# Shaping a minibinder against a heavy metal-responsive regulator

The target was a heavy metal-responsive transcriptional regulator from the Terrabacteria group, possibly a single domain of it.

Target sequence: MRIGELARRTDLAPSAVRYYEQLGLLPPPGRTASGYRSYADDTVDRLTFIRSAQAVGLTLAEVGQVLGVRDAGEAPCRVVTELIDRRHAEVRARIAELQALERELAQLQKRAARLQARDCDPSGICHVIPKLAHVPSAPSAR

Starting binder, 71 residues: SRSEELADELDLLTDRFQRRVRAAGSRRAKRAVLRRYARGLARVKRKFPGPAKAAEVREVYREGLAFLRRN

Here is the predicted structure of the unmutated complex.
């Protein structure tokens, strides 16, 4: 099938299909006699998988890893489970960070409500923001 | 459908464009390839009227410029 039909059947923009091809997530397409790209019918299932994996938060690199296992003829269930578990833990950690930030901002709002006008100095430093008691360590690379 | 036909035409032009950019031996040759691409996209834009289709043609051109910068 051509890219127009493939894009319609997968509910993707044609540019997204080309992008996945550039990343190596799709096999190189065939050509029609007129020079149009021609995709195999199983490309629909492959694109549907890529969309579903991204919707649950997998990166395109992780999607490529899973497709590599599947393309080798292996069931990717263990790899997918490990990637989903890791992503879930990352999302939970980020939620905790945002909740801590929300609480800190709520405390700053209470501090600002108690400040008198003389505490607001136009010369530069805003007294609403206290200095940190310590400098947090840089987060580890994942 | 007309949207599927538009996508097929844009794909054909873009594929030819990318191959010609890769084959071009100079910046002058690459600029000539870009001008040819722009003329082709203008013809497709006239063949497939409508704001959504015009927006798709503009997006394809923008991606073509990005491709040219990388190659």
């Amino acid at each position: 099938m051509r890219i127009g039909e493939l894009a319609r059947r997968t509910d993707l923009a044609p540019s997204a299909v080309r992008y996945y091809e550039q990343l190596g997530l799709l096999p190189p397409p065939g050509r029609t006699a007129s020079g149009y790209r021609s995709y195999a019918d199983d490309t629909v299932d492959r694109l549907t998988f890529i969309r579903s994996a991204q919707a649950v938060g997998l990166t395109l690199a992780e999607v490529g890893q899973v497709l590599g296992v599947r393309d080798a003829g292996e069931a990717p269930c263990r790899v997918v489970t490990e990637l989903i578990d890791r992503r879930h833990a990352e999302v939970r950690a980020r939620i905790a960070e945002l909740q801590a930030l929300e609480r800190e901002l709520a405390q700053l709002q209470k501090r600002a409500a108690r400040l008198q006008a003389r505490d607001c100095d136009p010369s530069g430093i805003c007294h609403v923001i206290p200095k940190l008691a310590h400098v947090p360590s840089a987060p580890s690379a994942r | 459908s007309r949207s599927e036909e538009l996508a097929d035409e844009l794909d054909l032009l873009t594929d030819r464009f990318q191959r010609r950019v890769r084959a071009a031996g100079s910046r002058r040759a690459k600029r000539a390839v870009l001008r040819r691409y722009a003329r082709g996209l203008a013809r497709v834009k006239r063949k497939f009227p409508g704001p959504a289709k015009a927006a798709e043609v503009r997006e394809v051109y923008r991606e073509g410029l990005a491709f040219l910068r990388r190659n």

The site on the target combined helical residues (Ile3, Gly4, Glu5, Arg8, Pro14, Ser15, Arg18 and Gln22), strand residues (Arg31, Gly35, Tyr36 and Arg37) and the loop residues Arg2 and Ser34. The starting binder lay across it with its first helix.

All structures and outcomes here were computed, with each effect inferred from a predicted complex rather than measured. Each trial placed mutations in the best binder so far, called the reference.

## The first helix across the site

Trial 1 combined p.Glu9Val, p.Asp11Glu and p.Ala42Arg, and the complex was predicted to be less tight than the reference's. Binder Glu9 had hydrogen-bonded to target Tyr36, while binder Asp11 had touched target Ile3 and formed salt bridges with Arg18 and Arg37. Binder Ala42 had made no lasting contact. The variant could not be placed reliably, leaving its contacts unknown.

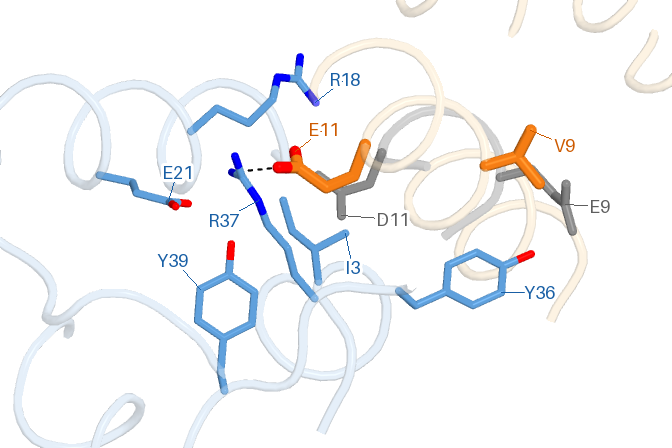
The sites of p.Asp11Glu and p.Glu9Val, with old side chains gray, new ones orange, and target residues including Arg18, Tyr36 and Arg37 blue. In every panel, a dashed line is a polar contact in that particular model; the text goes by what most predictions agree on, which may be fewer bonds.

Trial 2 introduced p.Ala7Glu, p.Glu9Asp and p.Arg16Lys. Next to the reference, this variant was predicted to bind far worse, and its position was uncertain. Binder Ala7 had rested on target Pro14, where a larger, charged side chain may fit poorly. Shortening binder Glu9 could also have cost its hydrogen bond, whereas binder Arg16 had only grazed target Ser34.

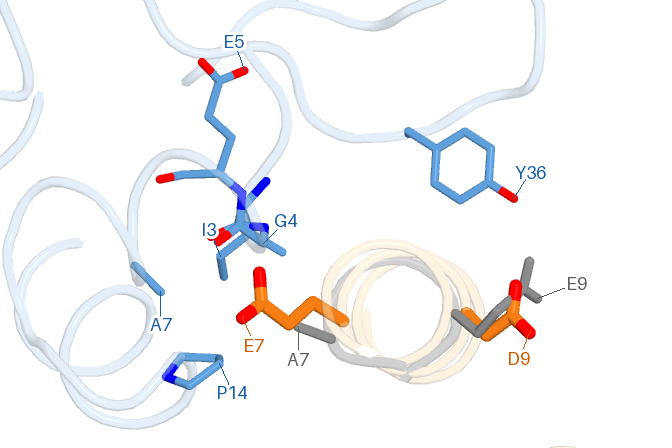
The p.Ala7Glu and p.Glu9Asp variant, laid onto the reference's pose near target Pro14 and Tyr36.

After p.Asp11Ser and p.Asp15Glu in trial 3, the binder was expected to hold the target more loosely. Serine removed the charge that had paired with target Arg18 and Arg37, and glutamate lengthened the side chain that had bridged target Arg31 and Arg37. Either could have mattered, but no dependable arrangement emerged.

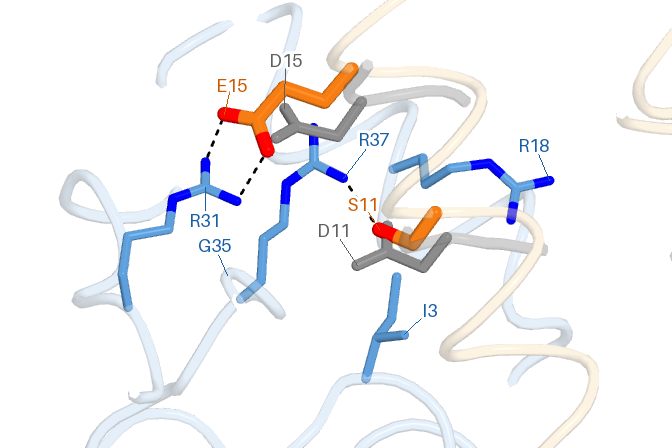
The sites of p.Asp11Ser and p.Asp15Glu beside target Arg18, Arg31 and Arg37.

Trial 4 paired p.Leu12Lys with p.Glu56Ala, and the computed consequence for complex formation was a large loss. Binder Leu12 had covered target Gly35 and Tyr36, while binder Glu56 had only brushed target Pro14. The new contacts were unresolved, but lysine plausibly suited neither that surface nor the arginines nearby.

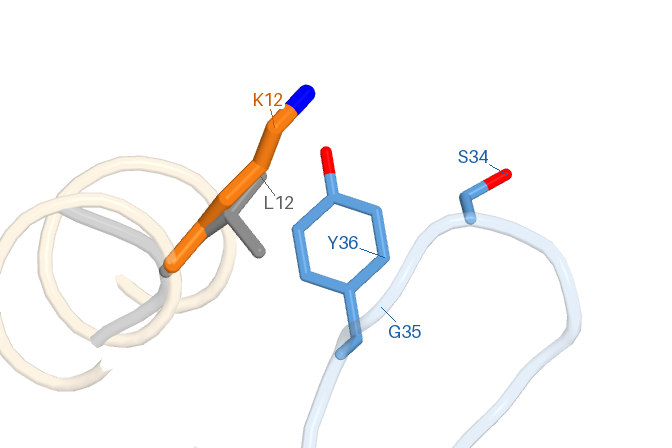
The p.Leu12Lys mutation, overlaid on the reference's pose by target Ser34, Gly35 and Tyr36.

Trial 5 modified the binder through p.Glu9Ala and p.Asp11Glu, and its predicted affinity fell sharply. As in trial 1, the hydrogen-bond partner of target Tyr36 was removed and the acid at binder position 11 lengthened. Without a trustworthy placement, contacts could not explain why this loss was larger.

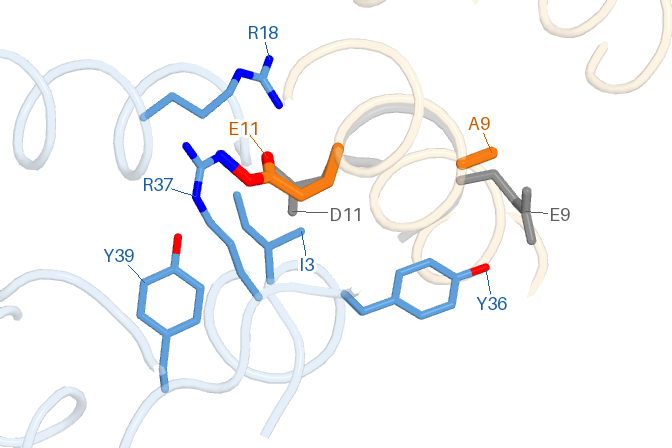
The sites of p.Glu9Ala and p.Asp11Glu near target Arg18, Tyr36 and Arg37.

Consider trial 6, with p.Ala7Val and p.Arg19Gln. Modelled affinity was raised, and this variant became the reference. Binder Val7 reached target Ile3 and Gly4 as well as Pro14. Binder Gln19 made no stable contact but removed a positive charge near target Arg31. Added packing or reduced repulsion may have helped, although binder Asp15 stopped leaning on target Arg37.

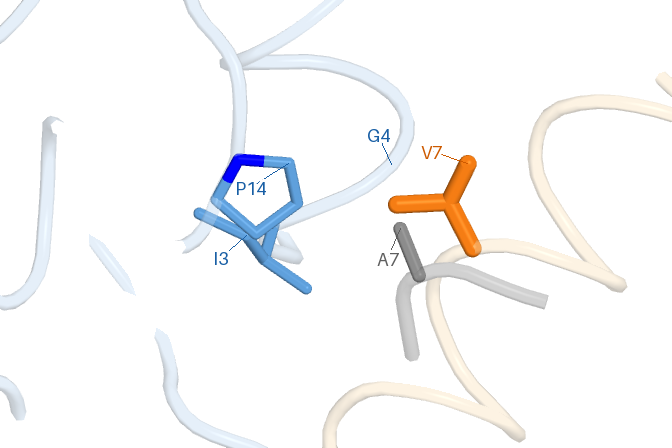
The p.Ala7Val mutation beside target Ile3, Gly4 and Pro14.

Trial 7 brought p.Leu12Tyr, p.Thr14Leu and p.Gln19Arg. The complex was predicted to be far tighter, and all three were carried forward. Binder Tyr12 covered target Gly35 and Tyr36 as leucine had. Binder Leu14 lay against target Arg18, which threonine had scarcely reached, and binder Glu63 gained packing and a salt bridge with that same arginine. Binder Asp15 also regained its packing against target Arg37. An arginine offers both a nonpolar stem and a charged tip, so fuller engagement of target Arg18 may have outweighed the return of binder Arg19 near target Arg31.

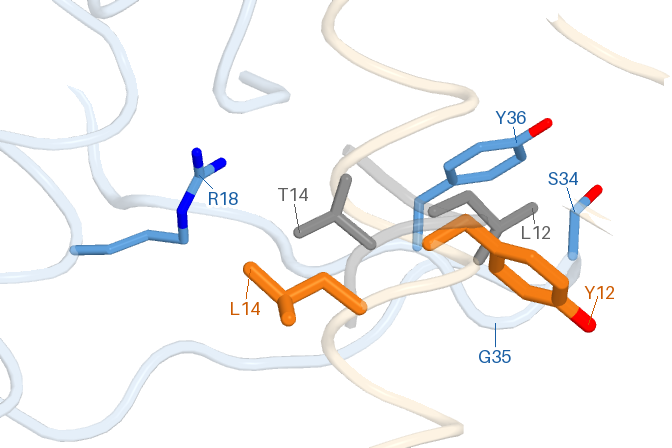
The sites of p.Leu12Tyr and p.Thr14Leu with target Arg18, Gly35 and Tyr36.

## The second helix and the acidic face

Trial 8 made p.Ala29Glu, p.Arg31Glu and p.Tyr37Phe. Next to the reference, the variant was predicted to bind about equally well, and it was not kept. These positions in the binder's second helix had no persistent target contact before or after.

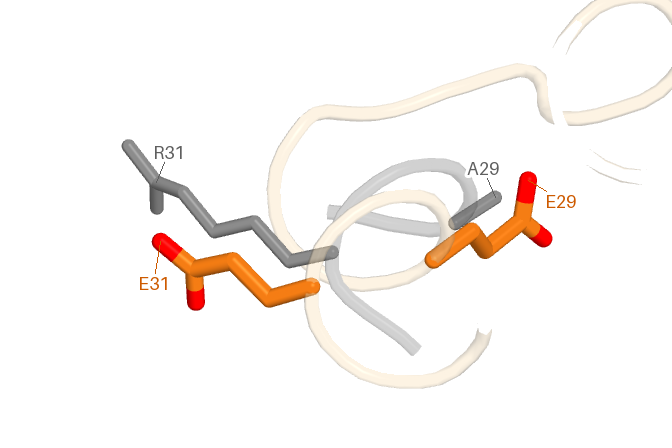
The sites of p.Ala29Glu and p.Arg31Glu, with no target residue close enough to draw.

After p.Glu4Pro and p.Asp11Asn in trial 9, the binder's modelled hold was far looser. Binder Glu4 had lain against target Gly4, Glu5 and Arg8, forming a salt bridge with the last. Both mutations removed charges that had paired with arginines, and proline may also have distorted the helix. The variant had no reliable placement.

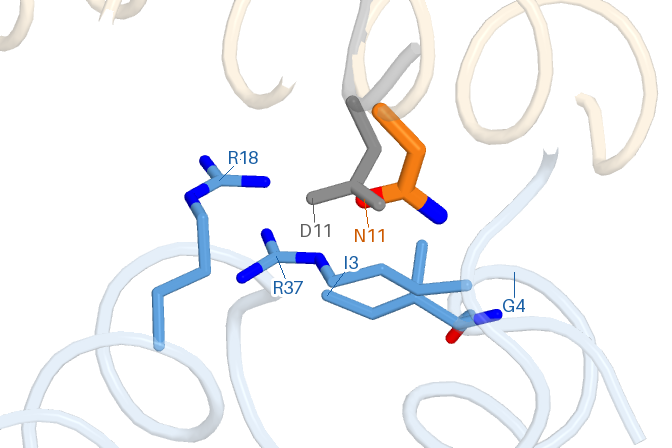
The p.Asp11Asn mutation, superimposed on the reference's pose near target Arg18 and Arg37.

Trial 10 joined p.Tyr12Ile to p.Asp15Trp, and the predicted consequence for binding was a large loss. The bound arrangement was unclear. Tryptophan could not replace binder Asp15's salt bridge to target Arg31, and branched isoleucine may have fitted target Gly35 and Tyr36 less well than a flat ring.

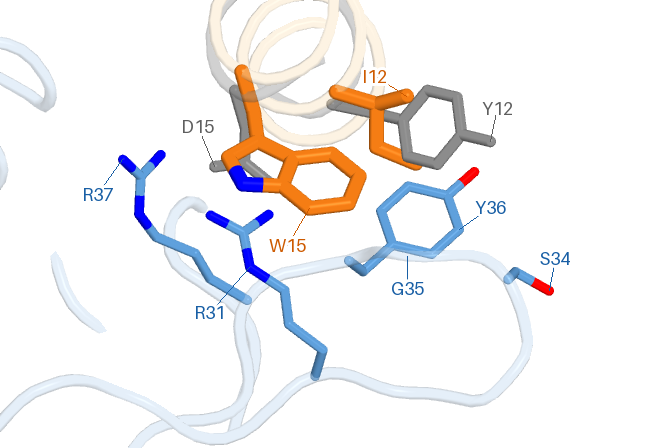
The sites of p.Tyr12Ile and p.Asp15Trp facing target Arg31, Gly35, Tyr36 and Arg37.

Trial 11 altered the binder through p.Asp8Pro and p.Glu56Lys, and its computed affinity dropped steeply. Binder Asp8 had touched target Tyr36, formed a salt bridge with Arg2 and hydrogen-bonded to the backbone of Gly4. Proline could form neither bond and tends to break helices. That seemed a likelier cause than charge reversal at the binder's peripheral Glu56, though the new contacts were undetermined.

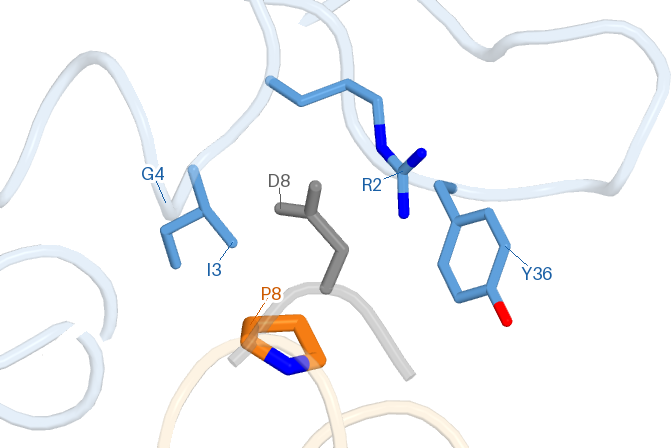
The p.Asp8Pro mutation among target Arg2, Ile3, Gly4 and Tyr36.

Take trial 12, with p.Asp15Asn and p.Glu63Arg. Relative to the reference, expected affinity was greatly lowered, and no clear binding mode emerged. The acid paired with target Arg31 became neutral, while the one paired with target Arg18 became positive, probably turning attraction into repulsion.

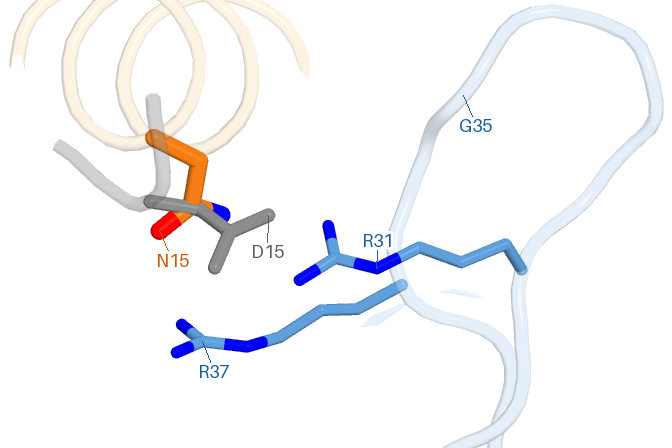
The p.Asp15Asn mutation beside target Arg31, Gly35 and Arg37.

Trial 13 combined p.Ala29Glu and p.Leu34Phe, and the complex was predicted to be about as tight as that of the reference, which stayed in place. Neither position engaged the target steadily in either form. Binder Glu63 lost its packing against target Arg18 at no evident cost.

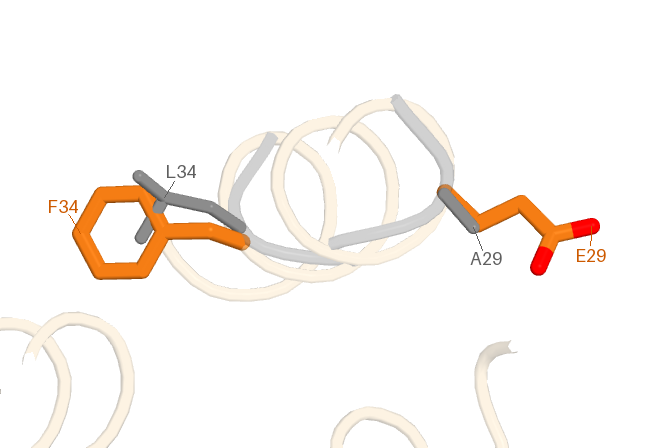
The sites of p.Ala29Glu and p.Leu34Phe, with no target residue near enough to show.

Trial 14 introduced p.Asp15Asn and p.Arg19Val. Next to the reference, the variant was predicted to bind far worse. Binder Asn15 made a hydrogen bond to target Arg31 in place of the salt bridge, and binder Glu63 lost its packing on target Arg18. Binder Val19 made no lasting contact, and any relief of repulsion apparently failed to compensate.

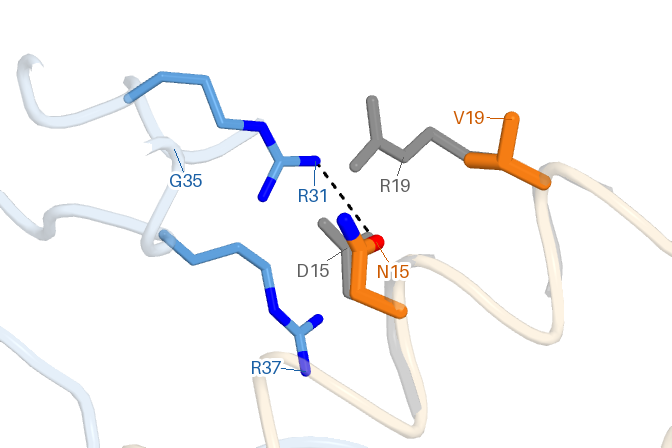
The sites of p.Asp15Asn and p.Arg19Val near target Arg31, Gly35 and Arg37.

## The first and third helices together

After p.Glu4Gln, p.Glu63Lys and p.Arg70Ala in trial 15, the binder was expected to hold on far more loosely. Binder Gln4 retained only its contact with target Gly4, and binder Lys63 merely skimmed target Ser15 and Arg18. Salt bridges to target Arg8 and Arg18 disappeared, as did binder Asp8's bridge to target Arg2. Together these probably mattered more than binder Arg70's faint contact with target Gln22, also lost.

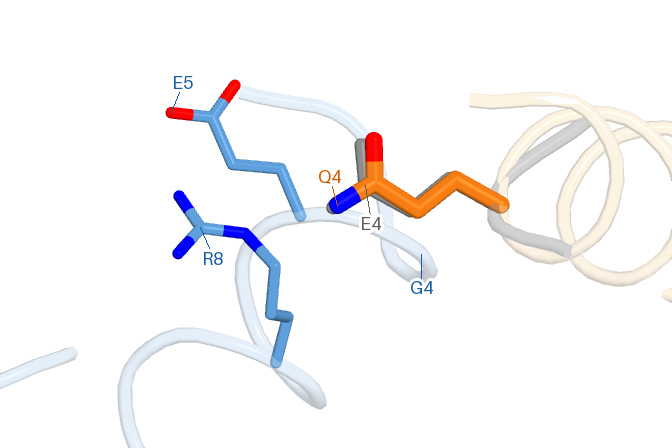
The p.Glu4Gln mutation beside target Gly4, Glu5 and Arg8.

Trial 16 paired p.Val7Ala with p.Tyr37Leu. The computed consequence for complex formation was a gain, making this the new reference. Binder Ala7 kept target Pro14 but gave up Ile3 and Gly4, and binder position 37 still had no stable contact. Binder Glu63 shifted its packing from target Arg18 to Ser15 while keeping its salt bridge. These contacts did not readily explain the gain.

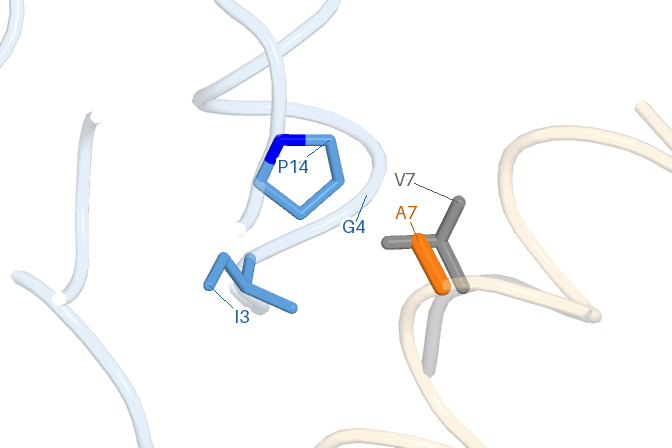
The p.Val7Ala mutation facing target Ile3, Gly4 and Pro14.

Trial 17 changed the binder through p.Asp15Glu, p.Glu56Arg and p.Glu63Gln, and its predicted affinity fell sharply. The mutations lengthened the partner of target Arg31, put a positive charge near target Pro14 and neutralized a partner of target Arg18. The variant's placement was uncertain, and their effects could not be separated.

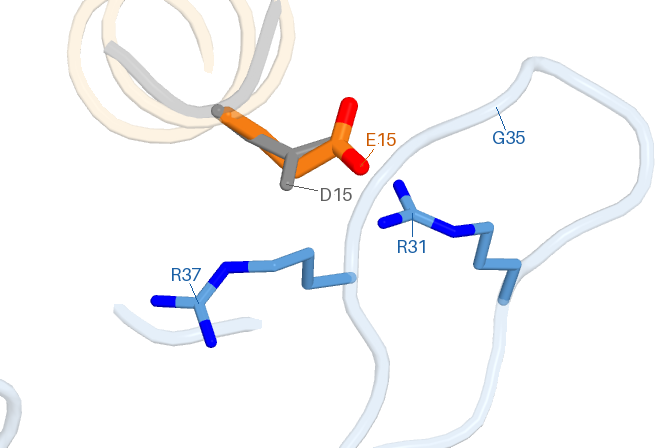
The p.Asp15Glu mutation, laid onto the reference's pose by target Arg31 and Arg37.

Consider trial 18, with p.Leu6Val and p.Glu56Ser. Modelled affinity was essentially unchanged, and the reference stood. Binder position 6 had no regular target contact either way. Target Pro14 lost touch with binder positions 7 and 56, while target Ser15 lost packing from binder Glu63 but gained a hydrogen bond from binder Glu59, perhaps an even trade.

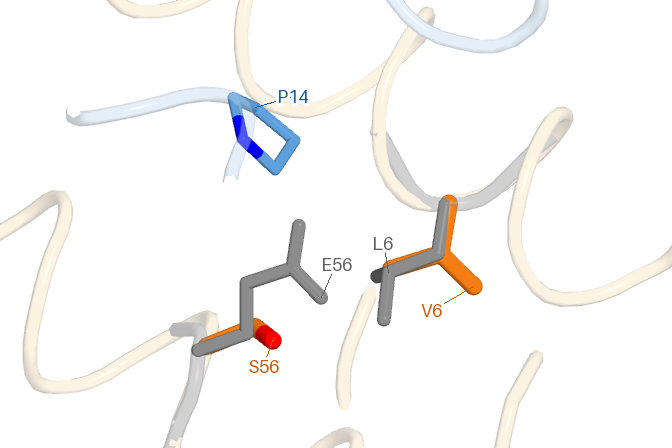
The sites of p.Leu6Val and p.Glu56Ser, shown with target Pro14.

Trial 19 made p.Glu4Asp and p.Tyr12Phe. The complex was predicted to be about as tight as the reference's, and neither mutation was kept. Binder Asp4 lost contact with target Glu5 but preserved the salt bridge to Arg8. Binder Phe12 still covered target Gly35 and Tyr36, suggesting that the hydroxyl was dispensable.

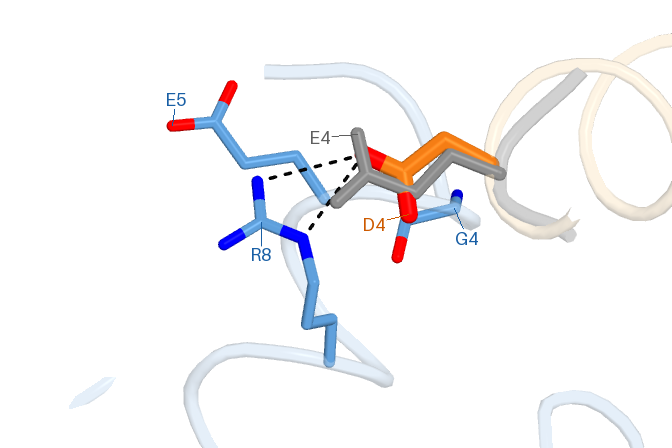
The p.Glu4Asp mutation next to target Gly4, Glu5 and Arg8.

## The interface as a whole

The best-ranked design came from trial 16. It differed from the start by p.Leu12Tyr, p.Thr14Leu and p.Tyr37Leu, and was predicted to bind far better, with a confidently modelled interface.

Its sequence: SRSEELADELDYLLDRFQRRVRAAGSRRAKRAVLRRLARGLARVKRKFPGPAKAAEVREVYREGLAFLRRN

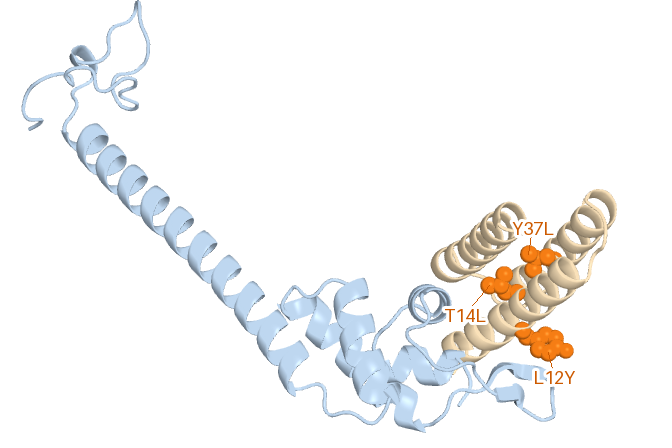
The whole final complex, with the target pale blue, the binder pale orange and side chains differing from the start as orange spheres.

The predictions favored an acidic binder face matched to the target's arginines: binder Glu4 with target Arg8, and likewise Asp8 with Arg2, Asp11 with Arg18 and Arg37, Asp15 with Arg31, and Glu63 with Arg18. Binder position 4 tolerated either acid, whereas every variant replacing Asp11 or Asp15 ranked lower, even with glutamate.

Around these charges, the favored binders had an aromatic ring at position 12 over target Gly35 and Tyr36, leucine at 14 against target Arg18, a small nonpolar residue at 7 by target Pro14, and glutamate at 9 bonded to target Tyr36. The binder's second helix generally tolerated change.

Because mutations always came in groups, each preference remained an inference. Taken together, the predictions argued against neutralizing or reversing the salt-bridging acids, placing a charge at binder position 7 or 12, or putting proline in the first helix.